The binder covers a helical surface of rubrerythrin from Clostridia, where methionines and small residues lie among charged side chains. It is a nanobody, and residues are numbered sequentially along each chain, not by an antibody convention. Every structure and every effect on binding described here is computed, not measured.

Target sequence: MDSNNMMNTRDCLQRAWNNSMELVRDFEMYSKNIDDSKVSSTFKKMAEEQGMMAHNLRELFNQYDSQQK

Starting nanobody: QVQLVESGGGLVQAGDSLTLSCAASGRTSSIYTMGWFRQHPGKEREFVASIRLSDGSTYYADSVKGRFTISRDDVKNMVYLQMNSLKPEDTAVYYCAAILDDLLILLPSLMDYWGQGTQVTVSS

The two are predicted to dock like this:
Amino acid sequence: MDSNNMMNTRDCLQRAWNNSMELVRDFEMYSKNIDDSKVSSTFKKMAEEQGMMAHNLRELFNQYDSQQK
Amino acid sequence: QVQLVESGGGLVQAGDSLTLSCAASGRTSSIYTMGWFRQHPGKEREFVASIRLSDGSTYYADSVKGRFTISRDDVKNMVYLQMNSLKPEDTAVYYCAAILDDLLILLPSLMDYWGQGTQVTVSS
């Protein structure tokens, strides 16, 4: 049951995981390059939070993918 | 699971060089990036250097650029930190760490595995 209108569970997990990691990399980059200490530290904290979400999605994806294959 | 074991720490004088080694064992094929952190007395762990295992890309903290070099030996599953021109402010416990996601600029809270740490002391 694959269709263009309905992403299967594996695709949802993989896309969410990939997008989360892209945000982690972006937030870390912003944290390193921004001079304003409040803004910089906020992005660093957001990178950590987004990274925890990415980790959870990675674990779900790995568990789901191994069961399908 | 992955196990990381550091070696090579010790007491040296300012200006000396020292090489730290990190041996990885277990399910090492899942590691994307390895790196080094250090912890000064009473401080949080801070990033030192990292190397992405797929392509050898490296990243360094500003405080160590030009003095420290991270490298790898894929055959032995080893990562090295060559520390030259050591200063008293480099005194710290150095930790090897590994992450299972594609991240080169490492954050301590996101690391999947840590070594036990090795003490480096640089006397003036």

At the start, the nanobody's CDR3 loop makes the contacts. Its aliphatic residues L103, I105, L107 and L110 lie across the helices, while D101 and D112 form salt bridges with target R58. Each mutant is made from, and compared with, the best design so far, called the reference.

Problem. Binder L106, in CDR3, only grazes target E28. What does L106R do to predicted affinity?

Solution. Predicted affinity is lower, and the starting design remains the reference. The mutant has no reliable pose, so contacts cannot explain the result. A nearby glutamate is evidently not enough to favor arginine here.

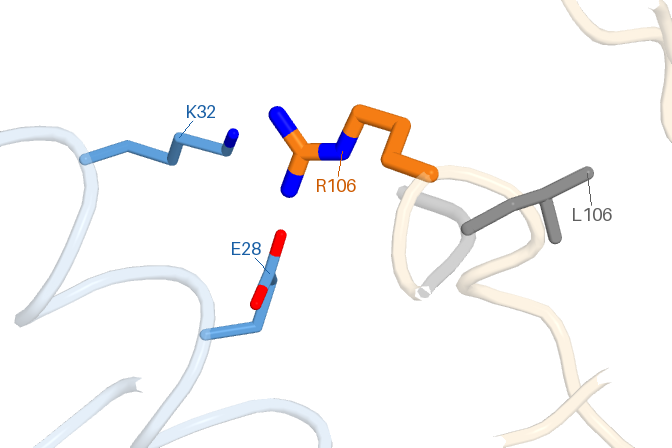
L106R is shown near target E28 and K32, with the old side chain gray, the new one orange and target residues blue. In every panel, a dashed line is a polar contact in that particular model; a bond that most other predictions lack is treated as absent in the text.

Problem. Binder T58, in CDR2, has no steady target contact, and L110, in CDR3, rests on target G51. How does a mutant with T58W and L110I rank?

Solution. It ranks higher and becomes the reference. W58 lies against target K32 and makes a backbone hydrogen bond with it, while I110 meets target M52 and H55. The pose shifts: binder R52 and L104 engage target E28, and binder Y59 hydrogen-bonds to target S31. In exchange, binder L100, D102 and L107 lose their hold on target R58, R25 and E28, respectively. Bringing CDR2 into the interface may explain the gain, but neither substitution can be credited alone.

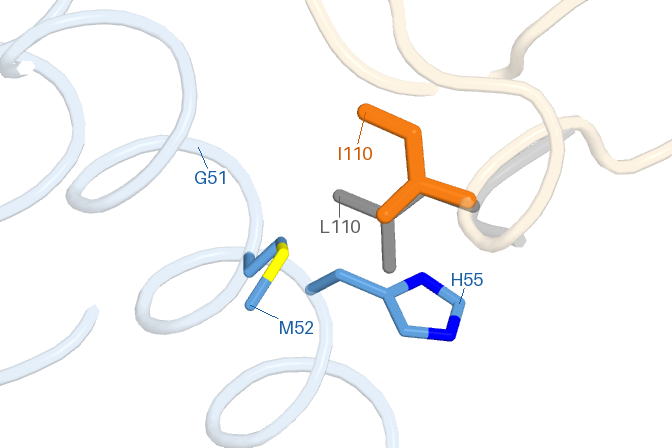
L110I is shown with target G51, M52 and H55.

Problem. In CDR3, binder L103 contacts target M21 and V24, and I110 contacts target M52 and H55. What follows from L103T together with the reversal I110L?

Solution. Predicted binding is reduced, and neither substitution is kept. The pose is uncertain. Threonine, smaller and more polar than leucine, may cover the hydrophobic M21 and V24 poorly, although the reversal could also contribute.

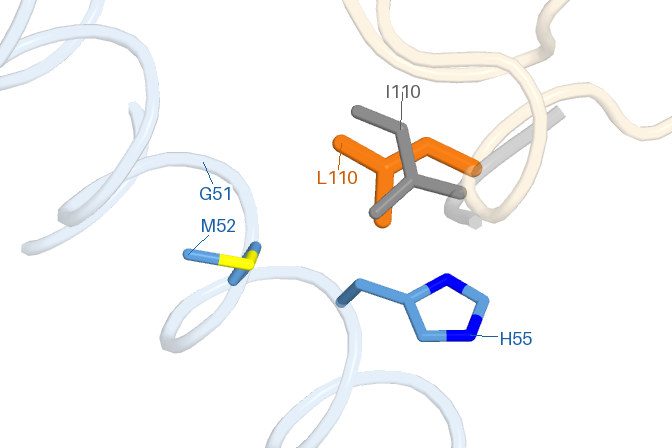
I110L is shown with target G51, M52 and H55.

Problem. Binder L100, in CDR3, now only brushes target R58. Is L100E expected to help or hurt?

Solution. It is expected to hurt, so leucine stays. No dependable pose emerges to show a salt bridge with R58. One possibility is that another acid is unfavorable beside the binder's own D101 and D102.

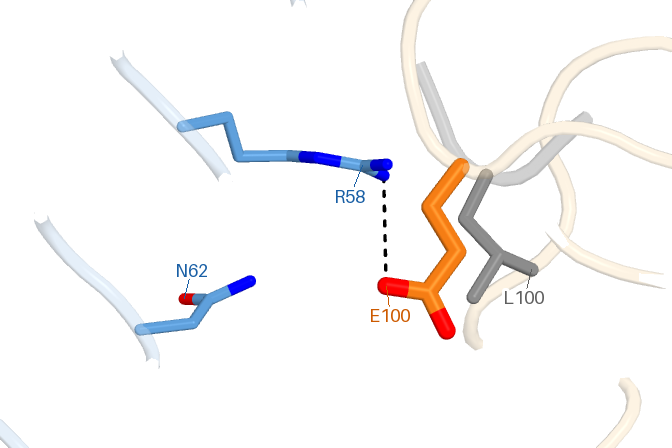
L100E is shown with target R58 and N62.

Problem. Binder R52, in CDR2, forms a salt bridge with target E28. How does R52Y compare with the reference?

Solution. It ranks far lower, and arginine is retained. The mutant cannot be placed with confidence. Tyrosine can form hydrogen bonds but has no positive charge, so losing the ion pair is the likely cost.

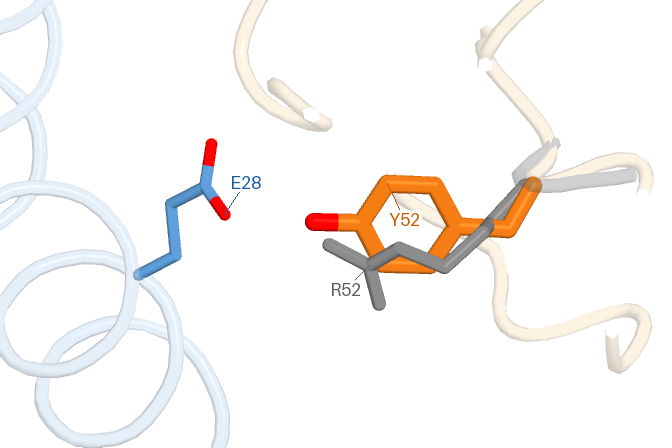
R52Y is shown with target E28.

Problem. Binder L104, in CDR3, hydrogen-bonds through its backbone to target E28. What is the effect of L104H?

Solution. Predicted affinity is much lower, and the mutant is dropped. Its pose is unresolved. Even when the backbone makes the bond, the side chain can matter: a polar ring may disturb the loop shape that presents that backbone to E28.

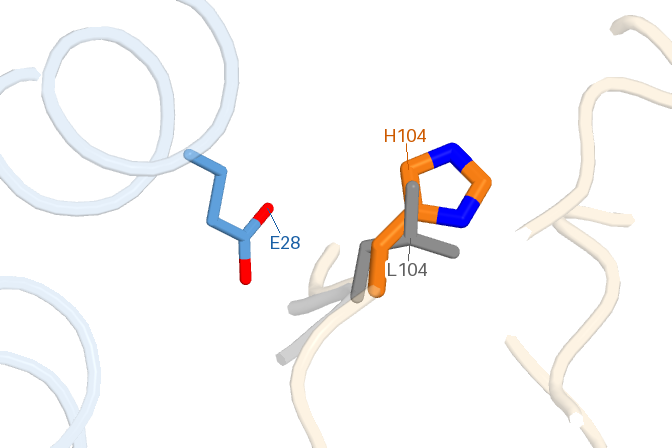
L104H is shown with target E28.

Problem. Binder D112, near the end of CDR3, forms a salt bridge with target R58. How does D112G fare?

Solution. Predicted binding is sharply reduced, so the reference stands. No trustworthy pose is available. Glycine removes a negative charge near R58 and makes the backbone more flexible, and either could be responsible.

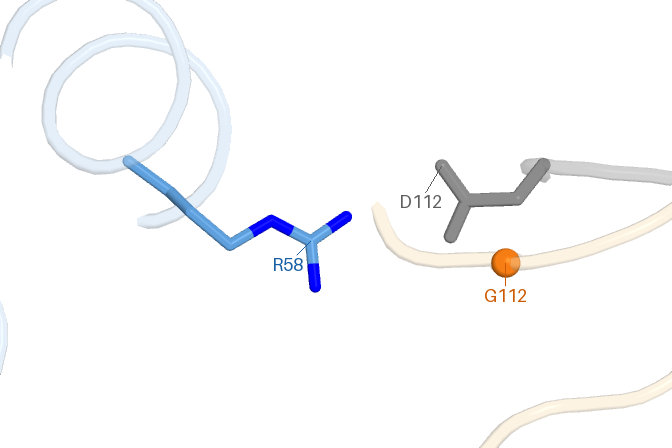
D112G is shown with target R58.

Problem. Binder I110 sits against target M52 and H55, while D112 pairs with target R58. Where does a mutant with I110V and D112L rank?

Solution. It ranks far lower and is set aside, again without a settled pose. Valine offers less packing surface, and leucine has no charge. Given the D112G result, losing the acid is a plausible cause, though valine's share is unknown.

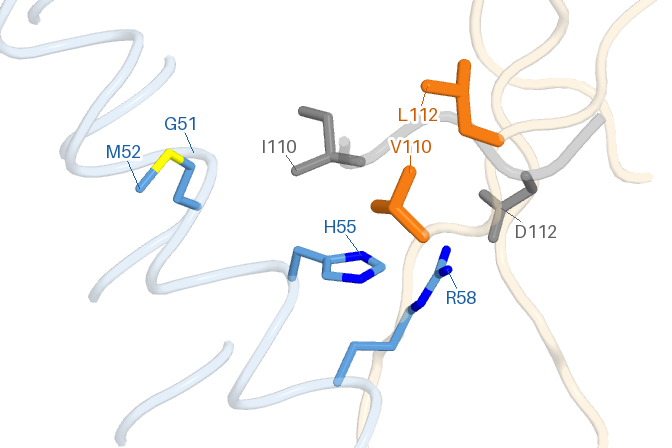
I110V and D112L are shown with target G51, M52, H55 and R58.

Problem. Binder S109, in CDR3, has only faint contact with target M52 and H55. What does S109E do?

Solution. Predicted binding is improved, and this mutant becomes the reference. E109 packs against target M52. Its longer side chain probably reaches the methionine with its methylene groups, a reminder that charged residues also offer nonpolar surface.

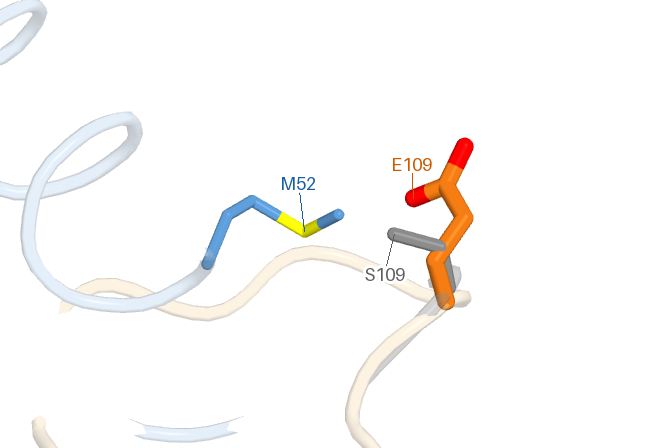
S109E is shown with target M52.

Problem. Binder D112 bridges to target R58 but also lies near the like charge of target E59. Is predicted affinity higher or lower with D112E?

Solution. It is higher, and E112 is carried forward. The modelled salt bridge disappears, however, and E59 remains close. Elsewhere, binder D101 gains packing against target H55, while binder L107 loses it against target M52. These contacts do not clearly explain the gain. Taken together, the mutants at position 112 suggest that an acidic side chain matters more than that particular bridge.

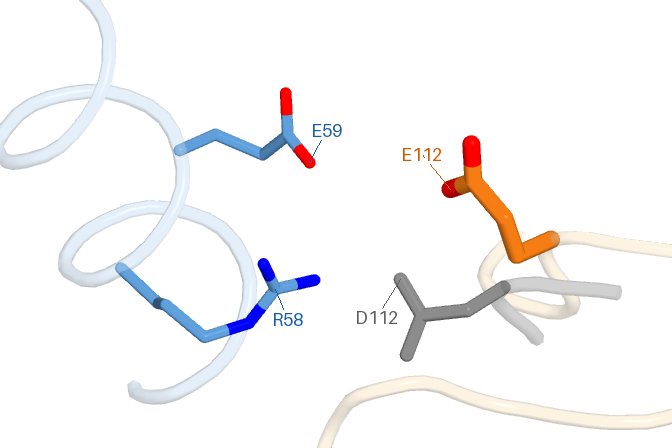
D112E is shown with target R58 and E59.

Problem. Binder D101, in CDR3, lies against target H55 and R58, with a hydrogen bond to the first and a salt bridge to the second. The backbone of binder L104 bonds to target E28. What happens with D101E and L104G?

Solution. The pair is expected to hurt considerably and is not kept. The pose becomes doubtful. A longer acid may fit poorly against H55 and R58, or glycine may loosen the loop at E28; the effects cannot be separated.

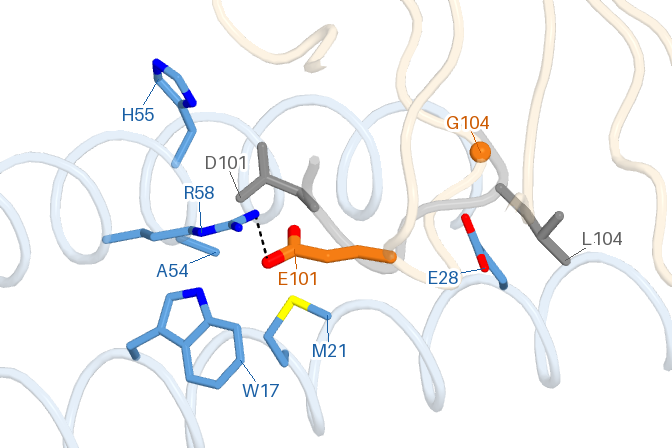
D101E and L104G are shown with target residues including E28, H55 and R58.

Problem. With binder L104 still making its backbone bond to target E28, how does L104F alone rank?

Solution. It ranks far below the reference, which is retained. No convincing pose is found. Phenylalanine is hydrophobic like leucine, so shape seems to matter too. As with histidine, a ring may not fit this part of the loop.

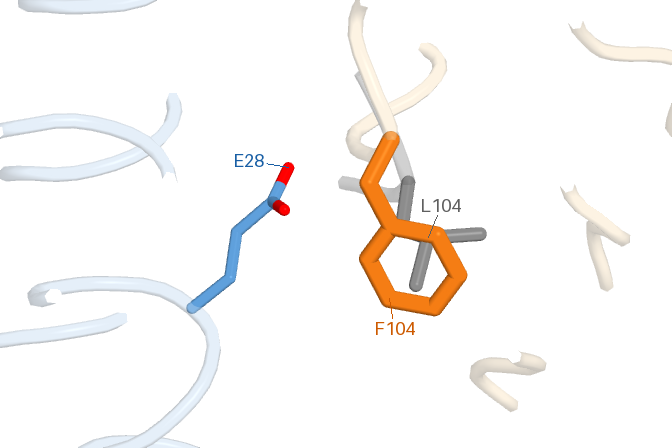
L104F is shown with target E28.

Problem. In CDR3, binder D102 skims target M21 and R25, and L103 nestles against target M21, V24 and G51. What is predicted for D102G with L103Y?

Solution. Predicted affinity is far lower, and both substitutions are discarded. The mutant's placement is unclear. Tyrosine may be too bulky for the patch that leucine occupies, and glycine may make the loop too mobile.

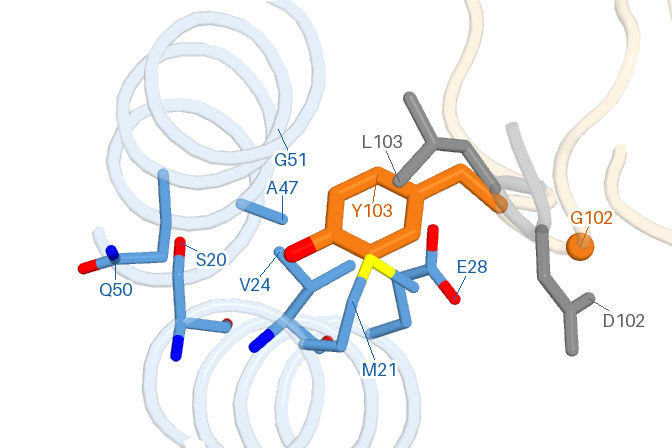
D102G and L103Y are shown with target residues including M21, V24 and G51.

Problem. Binder L103 covers target M21, V24 and G51, beside the backbone bond from L104 to target E28. Are L103I and L104I together expected to help or hurt?

Solution. They are expected to help, and the mutant becomes the reference. I103 keeps the same partners, while I104 keeps the backbone bond and adds packing against E28. Binder L107 also regains target M52. Isoleucine preserves aliphatic bulk but branches closer to the backbone, which may steady the loop. The gain belongs to the pair, since neither is tested alone.

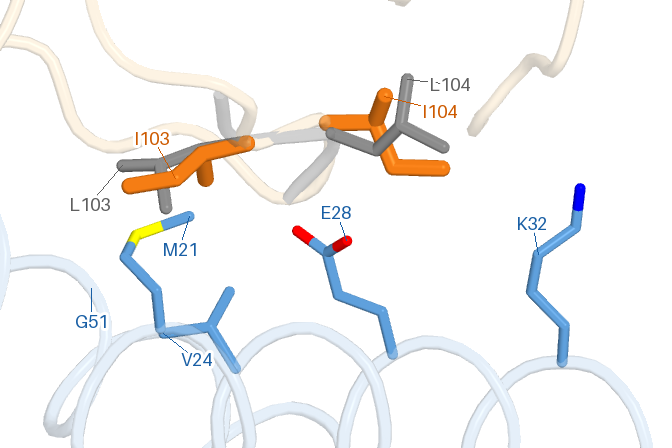
L103I and L104I are shown with target M21, V24, E28, K32 and G51.

Problem. Binder Y59, in CDR2, hydrogen-bonds to target S31 and leans on target K32 and K44. Binder L100 scarcely reaches target R58. What do Y59T and L100Q do?

Solution. Predicted binding is greatly reduced, leaving the reference in place. T59 makes no lasting target contact, while Q100 touches R58 as lightly as leucine does. Threonine's inability to reach tyrosine's partners is the likelier cause, but L100Q may contribute, especially as L100E also ranks lower.

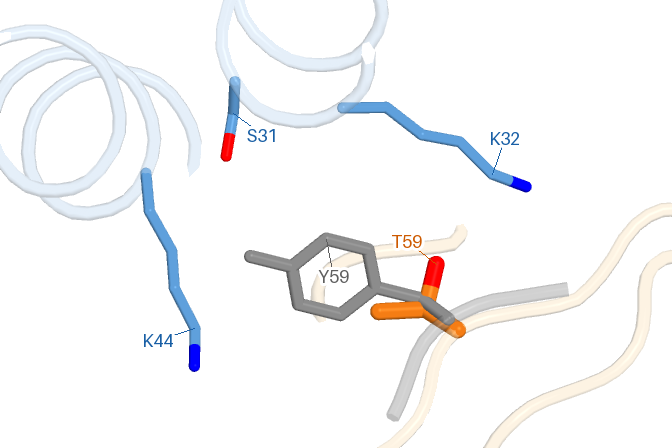
Y59T is shown with target S31, K32 and K44.

Problem. Binder I105, in CDR3, makes a backbone hydrogen bond to target E28 and packs against E28, K44, A47 and E48. Binder E109 now only grazes target M52. How does a mutant with I105P and E109T rank?

Solution. It ranks much lower and is not adopted. Its pose is indeterminate. Proline lacks a backbone amide hydrogen and restricts the chain, so it could break the bond to E28 and upset the surrounding packing. E109T may add to the loss.

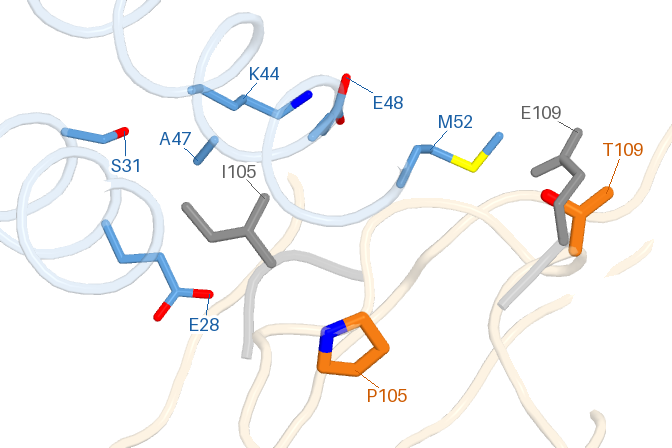
I105P and E109T are shown with target E28, S31, K44, A47, E48 and M52.

The best design overall carries T58W, L103I, L104I, S109E, L110I and D112E. It ranks far higher than the starting nanobody, and its interface is predicted with confidence.

Final nanobody: QVQLVESGGGLVQAGDSLTLSCAASGRTSSIYTMGWFRQHPGKEREFVASIRLSDGSWYYADSVKGRFTISRDDVKNMVYLQMNSLKPEDTAVYYCAAILDDIIILLPEIMEYWGQGTQVTVSS

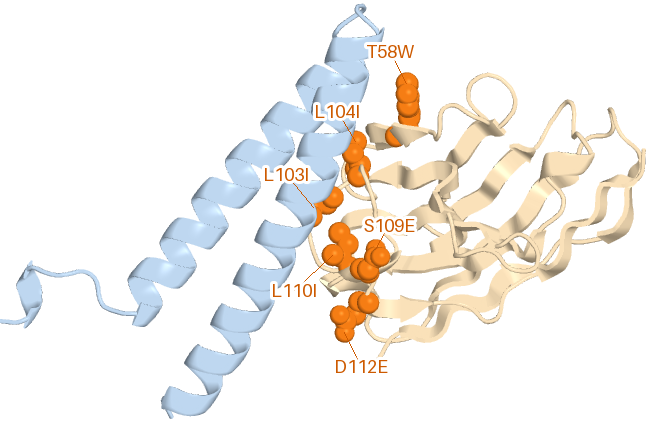
The final complex is shown with the target pale blue, the binder pale orange and the side chains that differ from the start as orange spheres.

On this target, the predictions favor an aliphatic CDR3 spread across the helices. Binder I103 covers target M21, V24 and G51; I105 covers K44, A47 and E48; L107 meets E48 and M52; and I110 meets M52 and H55. Target E28 is the polar hub, taking backbone hydrogen bonds from binder I104 and I105 and a salt bridge from binder R52.

Around that core, they favor large aromatic residues in CDR2, with W58 against target K32 and Y59 reaching target S31, K32 and K44. They also favor acids in CDR3: aspartate at 101 for target H55 and R58, and glutamate at 109 and 112, although the final contacts say little about why those glutamates help.

The predictions argue against removing the charge at binder position 52 or 112, placing a ring at 104, or introducing glutamate at 100 or arginine at 106 merely because an opposite charge is near. Less certainly, since these occur only in paired substitutions, they disfavor shortening Y59, lengthening D101, threonine or tyrosine at 103, glycine at 102 or 104, and proline at 105.